# A nanobody against a DUF305 domain-containing protein

The target was a DUF305 domain-containing protein from Tessaracoccus, or possibly one domain of it, and the binder was a 118-residue nanobody. All structures and effects on binding described here came from calculation, not experiment.

Target sequence: MEEAHNPQDAFAFEFDDTGAVSAVHLADDWSTFVPLEEFGFALLMAYAEQHAEAAAGNVAGFDTMRPGIRYPTQLRDDVIDLSRDVSSLLKALGSWSPTQGDPVDVGDRHRHITIQSLGGMPNDIKINESWLRTADAVRIESDIVEAFRAMSDEAPKDEVLGQLAGLRERLADVVQRRNDHSRGQES

Starting nanobody: QVQLVESGGGLVQAGGSLRLSCAASRSTLKKYSVGWYRQAPGKQRELVADIQNSGRTLYADSVKGRFTIARDNAKNTAYLQMNSLKPEDTAVYYCNAFNAWSDDGELWGQGTQVTVSS

In silico complex, binder last:
Amino acid sequence: MEEAHNPQDAFAFEFDDTGAVSAVHLADDWSTFVPLEEFGFALLMAYAEQHAEAAAGNVAGFDTMRPGIRYPTQLRDDVIDLSRDVSSLLKALGSWSPTQGDPVDVGDRHRHITIQSLGGMPNDIKINESWLRTADAVRIESDIVEAFRAMSDEAPKDEVLGQLAGLRERLADVVQRRNDHSRGQES
Amino acid sequence: QVQLVESGGGLVQAGGSLRLSCAASRSTLKKYSVGWYRQAPGKQRELVADIQNSGRTLYADSVKGRFTIARDNAKNTAYLQMNSLKPEDTAVYYCNAFNAWSDDGELWGQGTQVTVSS
């Protein structure tokens, strides 16, 4: 039996600690389930989903309060606040609108992949289909990474990344205080 | 119909400088990436420099550090400053404008000759 594949499953992104694309891996059999005319859209959707998951993953190690342990009120409040801020950031990333500012176009040096970027996030992606028909996976992966890094290089440097860095720092503090509290309650 | 017109080519001695200009008519270059390509006799056309509408620039390795591409959207013009010219830079230089979302997606000028004597 054959499994049906969503075209966006053809792509696996890796992100560096700034949130920029560091690698992409193209499924060996992508051409069997991704039509050429849908490649750009599938790539866009894969990026959007996996970028949001990577942002959530940076805070996904945040544990809920453990049952049966009494935490200081300040720590409990900080956990609730952090959970709320994580939820808000995930909503912002998932509902981010490219309607602010003028879009710019970036891409790889061979113009195989062009990204319409708005605020450092992709709004649309165009692929040279004639090239794609005969390109090997290594070249496709390399051109995708170059295009997305070009997008990151022109992005406003601070808003989402600053919020993410701030959340990472707050998470580390909350985890340390929780662990210190739990260690102090060992008998 | 958008047309691109190059100017600024000519004969120059090795080590000299030239500045190429590419002006657009009937439409703005603001939404286009603008590039310079060159073609020597018997060779394929190659990218020299490109400037995206974001302002990001790309250079061929053979010209990096010697050539500078710039755009002036108010004047609807792109420029290629070529310094430290070498005989190997001799070619016809073509201005190119590219927009992946336009029906007129890629536009070419007629070319301007640059000749660098040794």

Residues are numbered sequentially along each chain, not by an antibody scheme.

The starting design lay against the target's strands and an adjoining loop. From CDR2, Gln52 and Asn53 hydrogen-bonded to the target backbone at Gly107 and Asp105, while Arg56 reached the helix residue Ala150. From CDR3, Ala100 and Trp101 covered neighbouring strands. The nanobody's Asp50, Asn96, Phe98 and Glu106 gathered around the target's loop residue Arg111.

Each step altered the working design, meaning the best so far, and was judged against it.

## Step 1: p.Gln52Asn

The nanobody's Gln52 rested on target Val106 and hydrogen-bonded to the Gly107 backbone. Shortening it to asparagine was predicted to be harmless but no gain, and glutamine stayed. Asn52 bonded instead to the target's Asp105 backbone and Glu154, apparently an even trade.

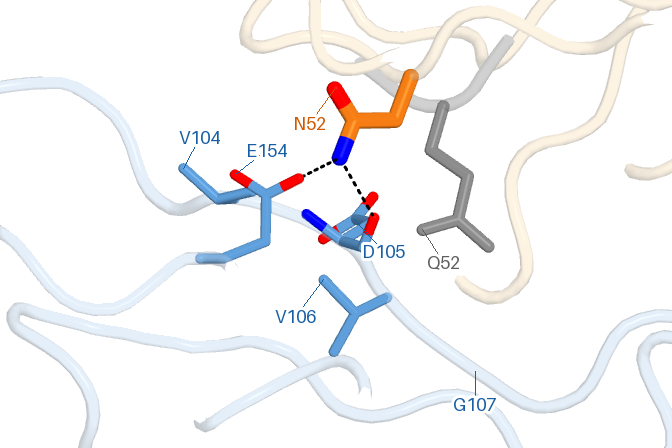
Position 52 in p.Gln52Asn near target Asp105, Val106, Gly107 and Glu154, with the old side chain gray, the new one orange and target residues blue. Only one of the repeated predictions is pictured each time, with dashes for its possible hydrogen bonds; the description keeps to bonds found in a majority of the models.

## Step 2: p.Leu29Ile and p.Ser54Gly

Leu29 in CDR1 had no lasting target contact, while Ser54 in CDR2 lay against target Val104 and Glu154. The pair of replacements was predicted to be helpful and entered the working design. Ile29 remained off the interface and Gly54 only grazed the serine's partners, so contacts did not explain the gain. Glycine may have eased the CDR2 turn, but neither change was tested alone.

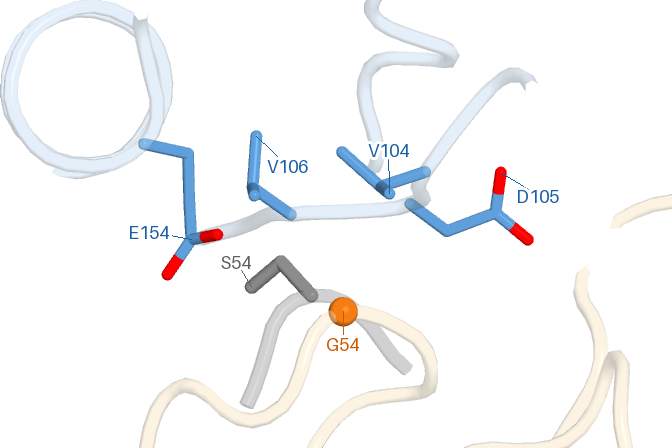
The p.Ser54Gly replacement beside target Val104 and Glu154.

## Step 3: p.Phe98Ile

Phe98 in CDR3 leaned against target Arg111. Isoleucine proved very harmful in the prediction, leaving no reliable binding arrangement. A flat ring can stack with arginine's charged group, which a branched aliphatic chain cannot reproduce.

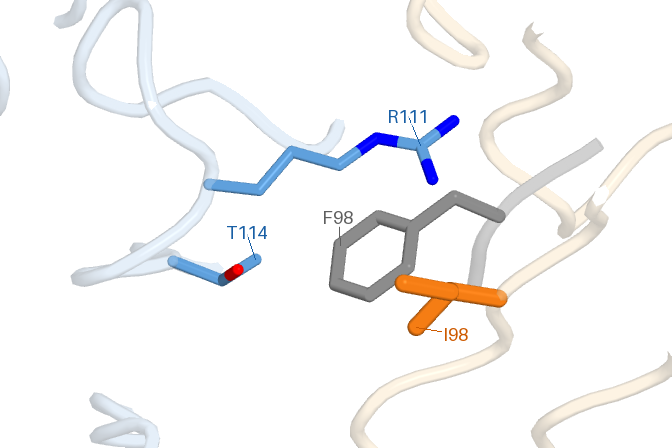
The p.Phe98Ile replacement near target Arg111 and Thr114.

## Step 4: p.Asp50Gln

The nanobody's Asp50 formed a salt bridge with target Arg111. Glutamine here was predicted to be helpful and was carried forward. The bridge gave way to a hydrogen bond with the target's Arg109 backbone, and nanobody Arg56 gained one to the Gly107 backbone. With nanobody Glu106 already paired to Arg111, a longer, neutral group reaching the loop backbone was perhaps worth more than another charge.

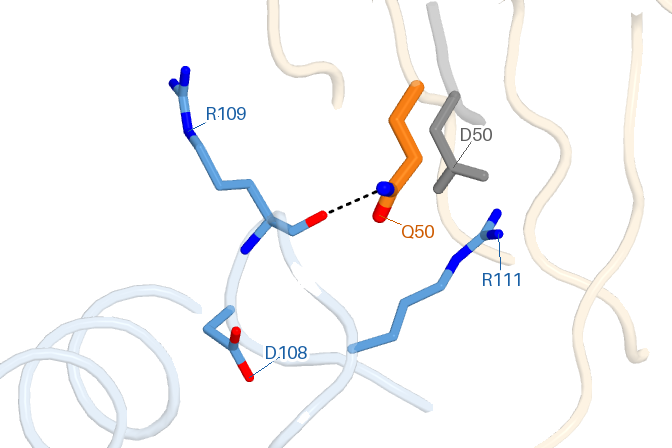
The p.Asp50Gln replacement beside target Asp108, Arg109 and Arg111.

## Step 5: p.Arg56Leu and p.Ala100Tyr

Arg56 linked the target's Gly107 backbone and Ala150, and Ala100 sat against target Thr114 and Lys126. Together, these replacements were predicted to be severely harmful. No dependable complex emerged. Leucine could not keep the hydrogen bond and tyrosine may have been too bulky, but their shares were unresolved.

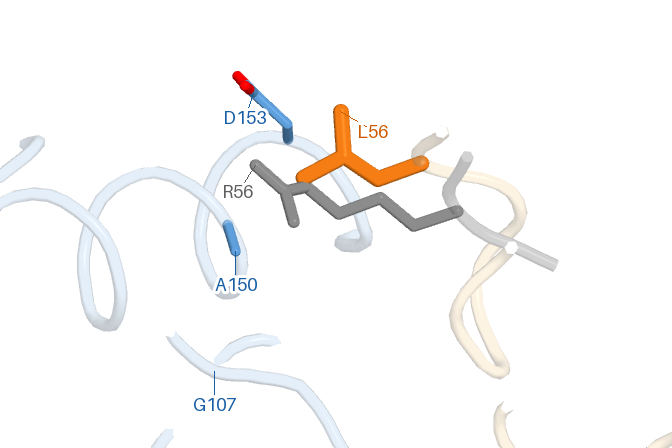
The p.Arg56Leu replacement near target Gly107, Ala150 and Asp153.

## Step 6: p.Asn96Gln and p.Phe98Trp

Asn96 hydrogen-bonded to target Arg111, with Phe98 alongside. The predicted effect of enlarging both was very harmful. Trp98 still met the arginine, but Gln96 hardly reached it and nanobody Ser33 lost a hydrogen bond to it. A new salt bridge from nanobody Arg56 to target Glu146 did not compensate. The extra bulk probably disturbed a close fit.

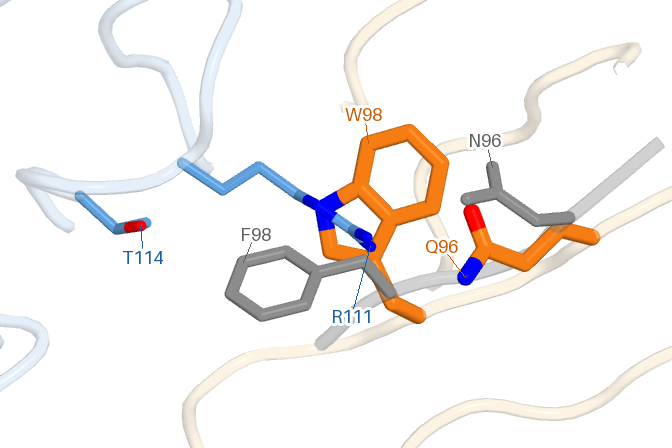
The p.Asn96Gln and p.Phe98Trp replacements near target Arg111 and Thr114.

## Step 7: p.Ser33Thr and p.Gly35Asp

In CDR1, Ser33 bonded to target Arg111 through both backbone and side chain, while Gly35 just brushed it. This combination was predicted to be harmful. Asp35 made a salt bridge with the arginine, but Thr33 lost the serine's bonds and nanobody Arg56 released the Gly107 backbone. The added charge seemingly did not repay those losses.

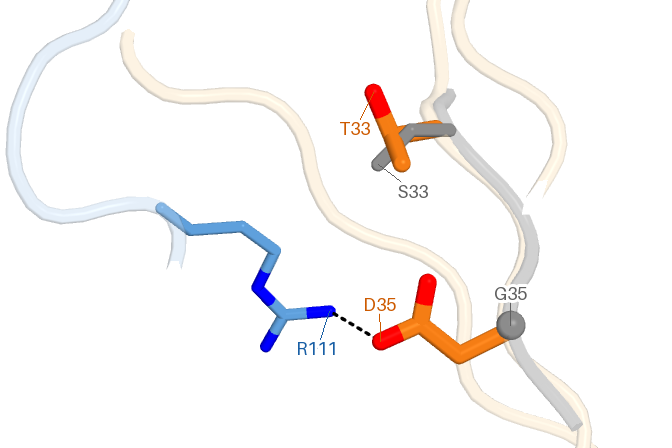
The p.Ser33Thr and p.Gly35Asp replacements around target Arg111.

## Step 8: p.Phe98Gln

Here glutamine took the place of the ring lying against target Arg111. Predicted to be highly harmful, the change yielded no trustworthy placement of the nanobody. A polar chain served no better than isoleucine, suggesting that the flat aromatic face mattered.

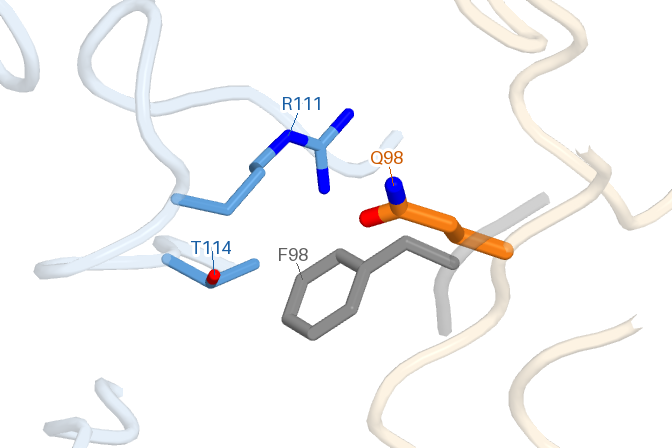
The p.Phe98Gln replacement near target Arg111 and Thr114.

## Step 9: p.Lys31Arg and p.Ser33Asp

Lys31 skimmed target Asp105, and Ser33 held Arg111 by hydrogen bonds. The calculation found the two replacements harmful. Nanobody Arg31 and Arg56 gained salt bridges to target Asp105 and Glu146, respectively, yet Asp33 made only glancing contact with Arg111. As in step 7, losing the serine's bonds may have outweighed new charge pairs.

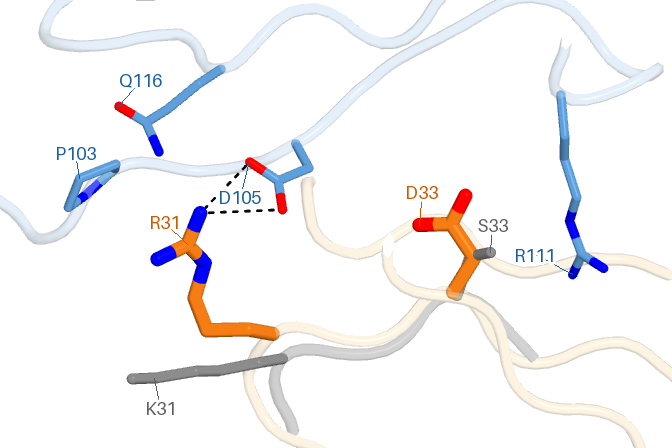
The p.Lys31Arg and p.Ser33Asp replacements near target Asp105 and Arg111.

## Step 10: p.Leu58Thr and p.Tyr59Gly

Leu58 in CDR2 lay along target Arg109, which Tyr59 touched lightly. Trimming both was predicted to be harmful. Thr58 lost steady contact, and nanobody Arg56 left the Gly107 backbone for a salt bridge with target Asp153. Leucine had probably covered the arginine's hydrocarbon stem, although glycine may also have loosened the nanobody's own strand.

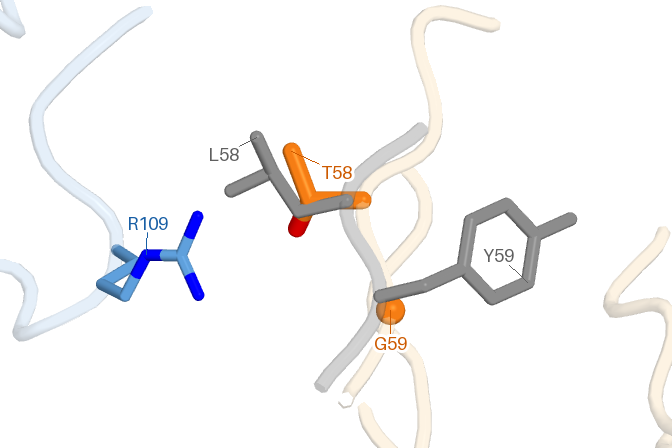
The p.Leu58Thr and p.Tyr59Gly replacements beside target Arg109.

## Step 11: p.Ala100Pro

Ala100 nestled against target Thr114 and Lys126. Proline was predicted to be harmless, though without benefit, so alanine was retained. It kept the same partners, suggesting that a compact nonpolar residue sufficed.

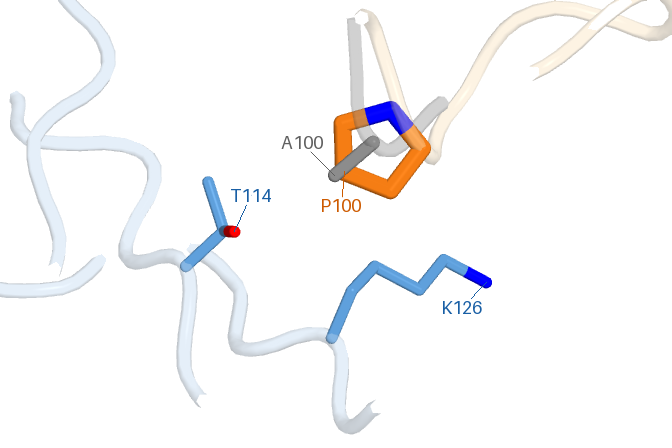
The p.Ala100Pro replacement against target Thr114 and Lys126.

## Step 12: p.Lys31Tyr and p.Gln52Asn

Lys31 lay at the edge of target Asp105, while Gln52 engaged Val106 and the Gly107 backbone. In combination, the changes were predicted to be strongly harmful. Tyr31 made no firm contact, Asn52 switched partners as in step 1, and nanobody Arg56 abandoned target Gly107 and Ala150 for Asp153. Asparagine's earlier neutrality cast suspicion on tyrosine, but the working design had since changed, and Arg56 now had a backbone bond to lose.

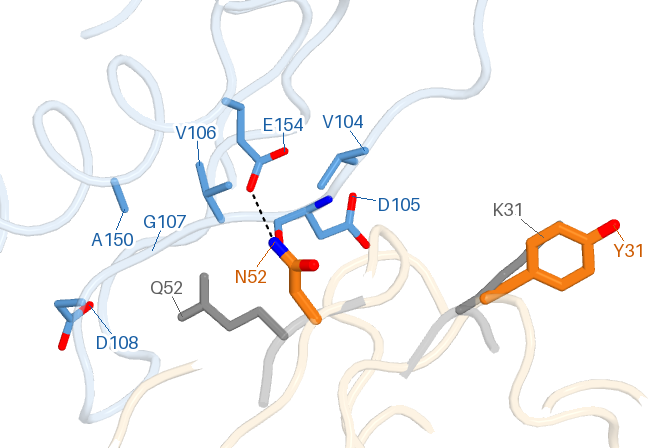
The p.Lys31Tyr and p.Gln52Asn replacements near target Asp105, Val106, Gly107 and Glu154.

## Step 13: p.Arg56Ile and p.Asn96Tyr

Arg56 contacted target Gly107 and Ala150, and Asn96 bonded to Arg111. The modelled outcome was very harmful. Ile56 lay against the target's acidic Asp153 and Glu154, poor partners for a hydrocarbon. Nanobody Tyr96 and Tyr37 both bonded to Arg111, but Ser33 lost a bond to it, so crowding may again have contributed.

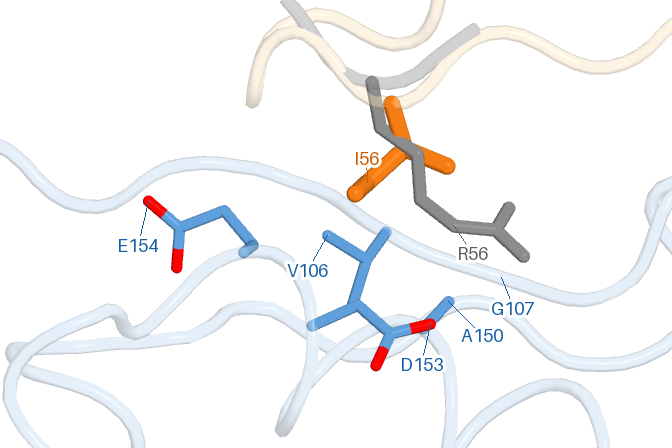
The p.Arg56Ile replacement near target Gly107, Ala150, Asp153 and Glu154.

## Step 14: p.Gly35Glu

Gly35, lacking a side chain, made minimal contact with target Arg111. Glutamate alone was predicted to be very harmful. It pressed against the arginine and formed a salt bridge, while nanobody Arg56 lost its Gly107 bond, as with Asp35. Filling this space with an acid probably shifted the nanobody's seating.

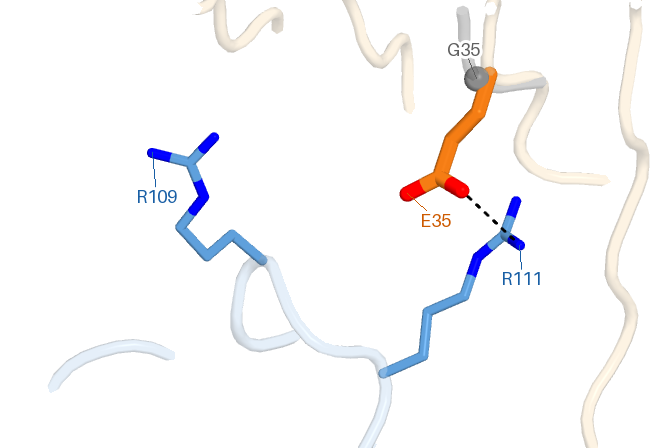
The p.Gly35Glu replacement near target Arg109 and Arg111.

## Step 15: p.Asn96Gln and p.Phe98Met

Asn96 and Phe98 supplied a hydrogen bond and a ring to target Arg111. Exchanging them for these flexible chains was predicted to be severely harmful. The complex could not be modelled with confidence, consistent with a need for precise shape here, though neither replacement was isolated.

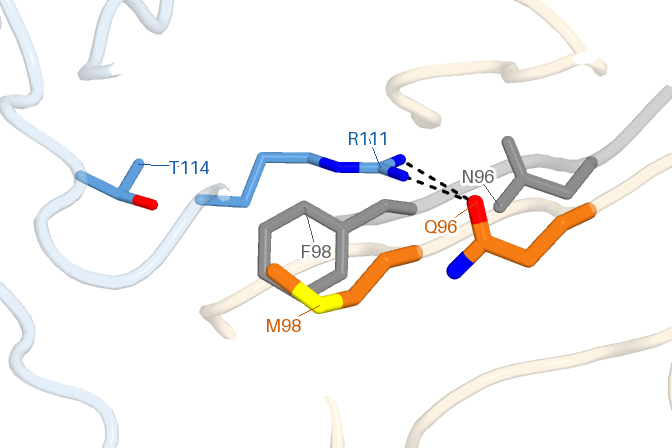
The p.Asn96Gln and p.Phe98Met replacements near target Arg111 and Thr114.

## Step 16: p.Gly54Asn and p.Arg56Leu

Gly54 grazed target Val104, and Arg56 spanned Gly107 and Ala150. This pair was predicted to be harmful. Asn54 added contact with target Val104, Val106 and Glu154, while Leu56 kept Ala150 but lacked the backbone bond, a plausible cost. Leucine's milder showing here hinted that Tyr100 had contributed to the larger loss in step 5.

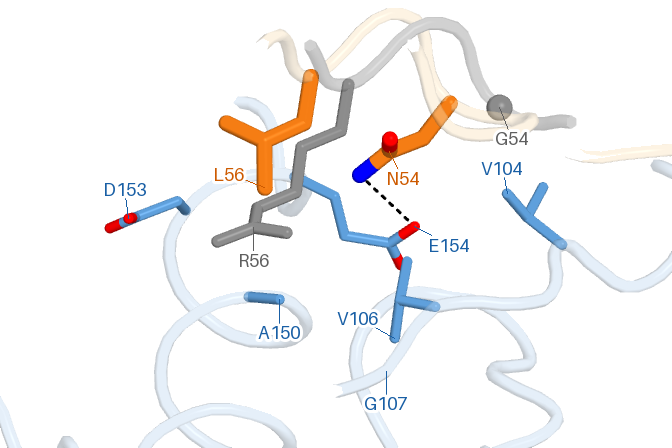
The p.Gly54Asn and p.Arg56Leu replacements near target Val104, Val106, Gly107, Ala150 and Glu154.

## Step 17: p.Trp101Thr

Trp101 spread across target Asp105, Thr114, Ile115, Gln116, Asp124 and Lys126, hydrogen-bonding to Asp124. Threonine was predicted to be very harmful, and no credible bound position remained. It was presumably far too small to cover the strands as the indole had.

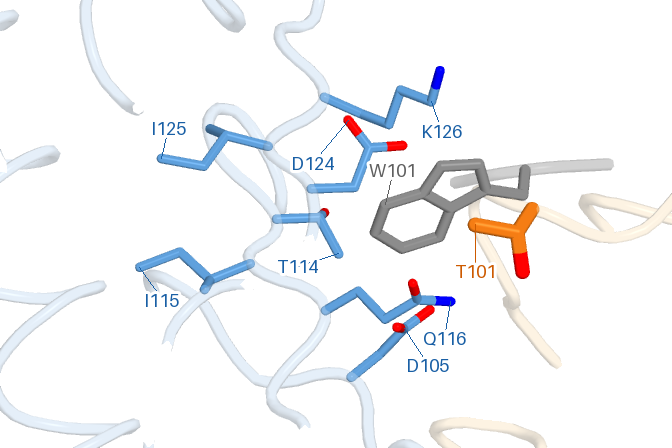
The p.Trp101Thr replacement near target Asp105, Thr114, Gln116, Asp124 and Lys126.

## The final design

The best design, reached in step 4, carried p.Leu29Ile, p.Asp50Gln and p.Ser54Gly. It was predicted to be far better than the start, with moderate confidence in its interface.

Final nanobody: QVQLVESGGGLVQAGGSLRLSCAASRSTIKKYSVGWYRQAPGKQRELVAQIQNGGRTLYADSVKGRFTIARDNAKNTAYLQMNSLKPEDTAVYYCNAFNAWSDDGELWGQGTQVTVSS

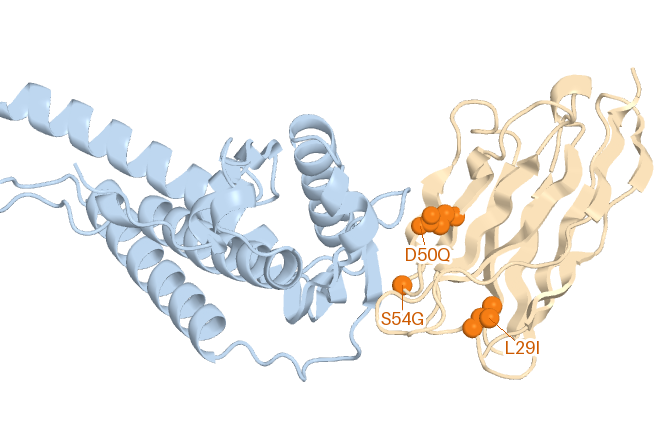
The whole final complex, with the target pale blue, the nanobody pale orange and side chains differing from the start as orange spheres.

## What the target wants from a binder

The predictions favored a close-fitting cradle for target Arg111: phenylalanine at nanobody position 98, small hydrogen-bonding residues at 33 and 96, and glycine leaving room at 35. Glu106 supplied the countercharge, though it was never varied. Across the target's strands, they favored a broad tryptophan at 101 beside compact alanine or proline at 100.

In CDR2, they favored side chains that bonded to the target's backbone, notably Gln50 to Arg109 and Arg56 to Gly107, alongside Gln52 and the untested Asn53. Leu58 covered Arg109. Support for Ser33, Asn96, Arg56 and Leu58, as for Ile29 and Gly54, came only from paired replacements.

The predictions argued against removing either CDR3 ring at 98 or 101, crowding Arg111 or adding acids around it. New salt bridges repeatedly failed to make up for lost hydrogen bonds.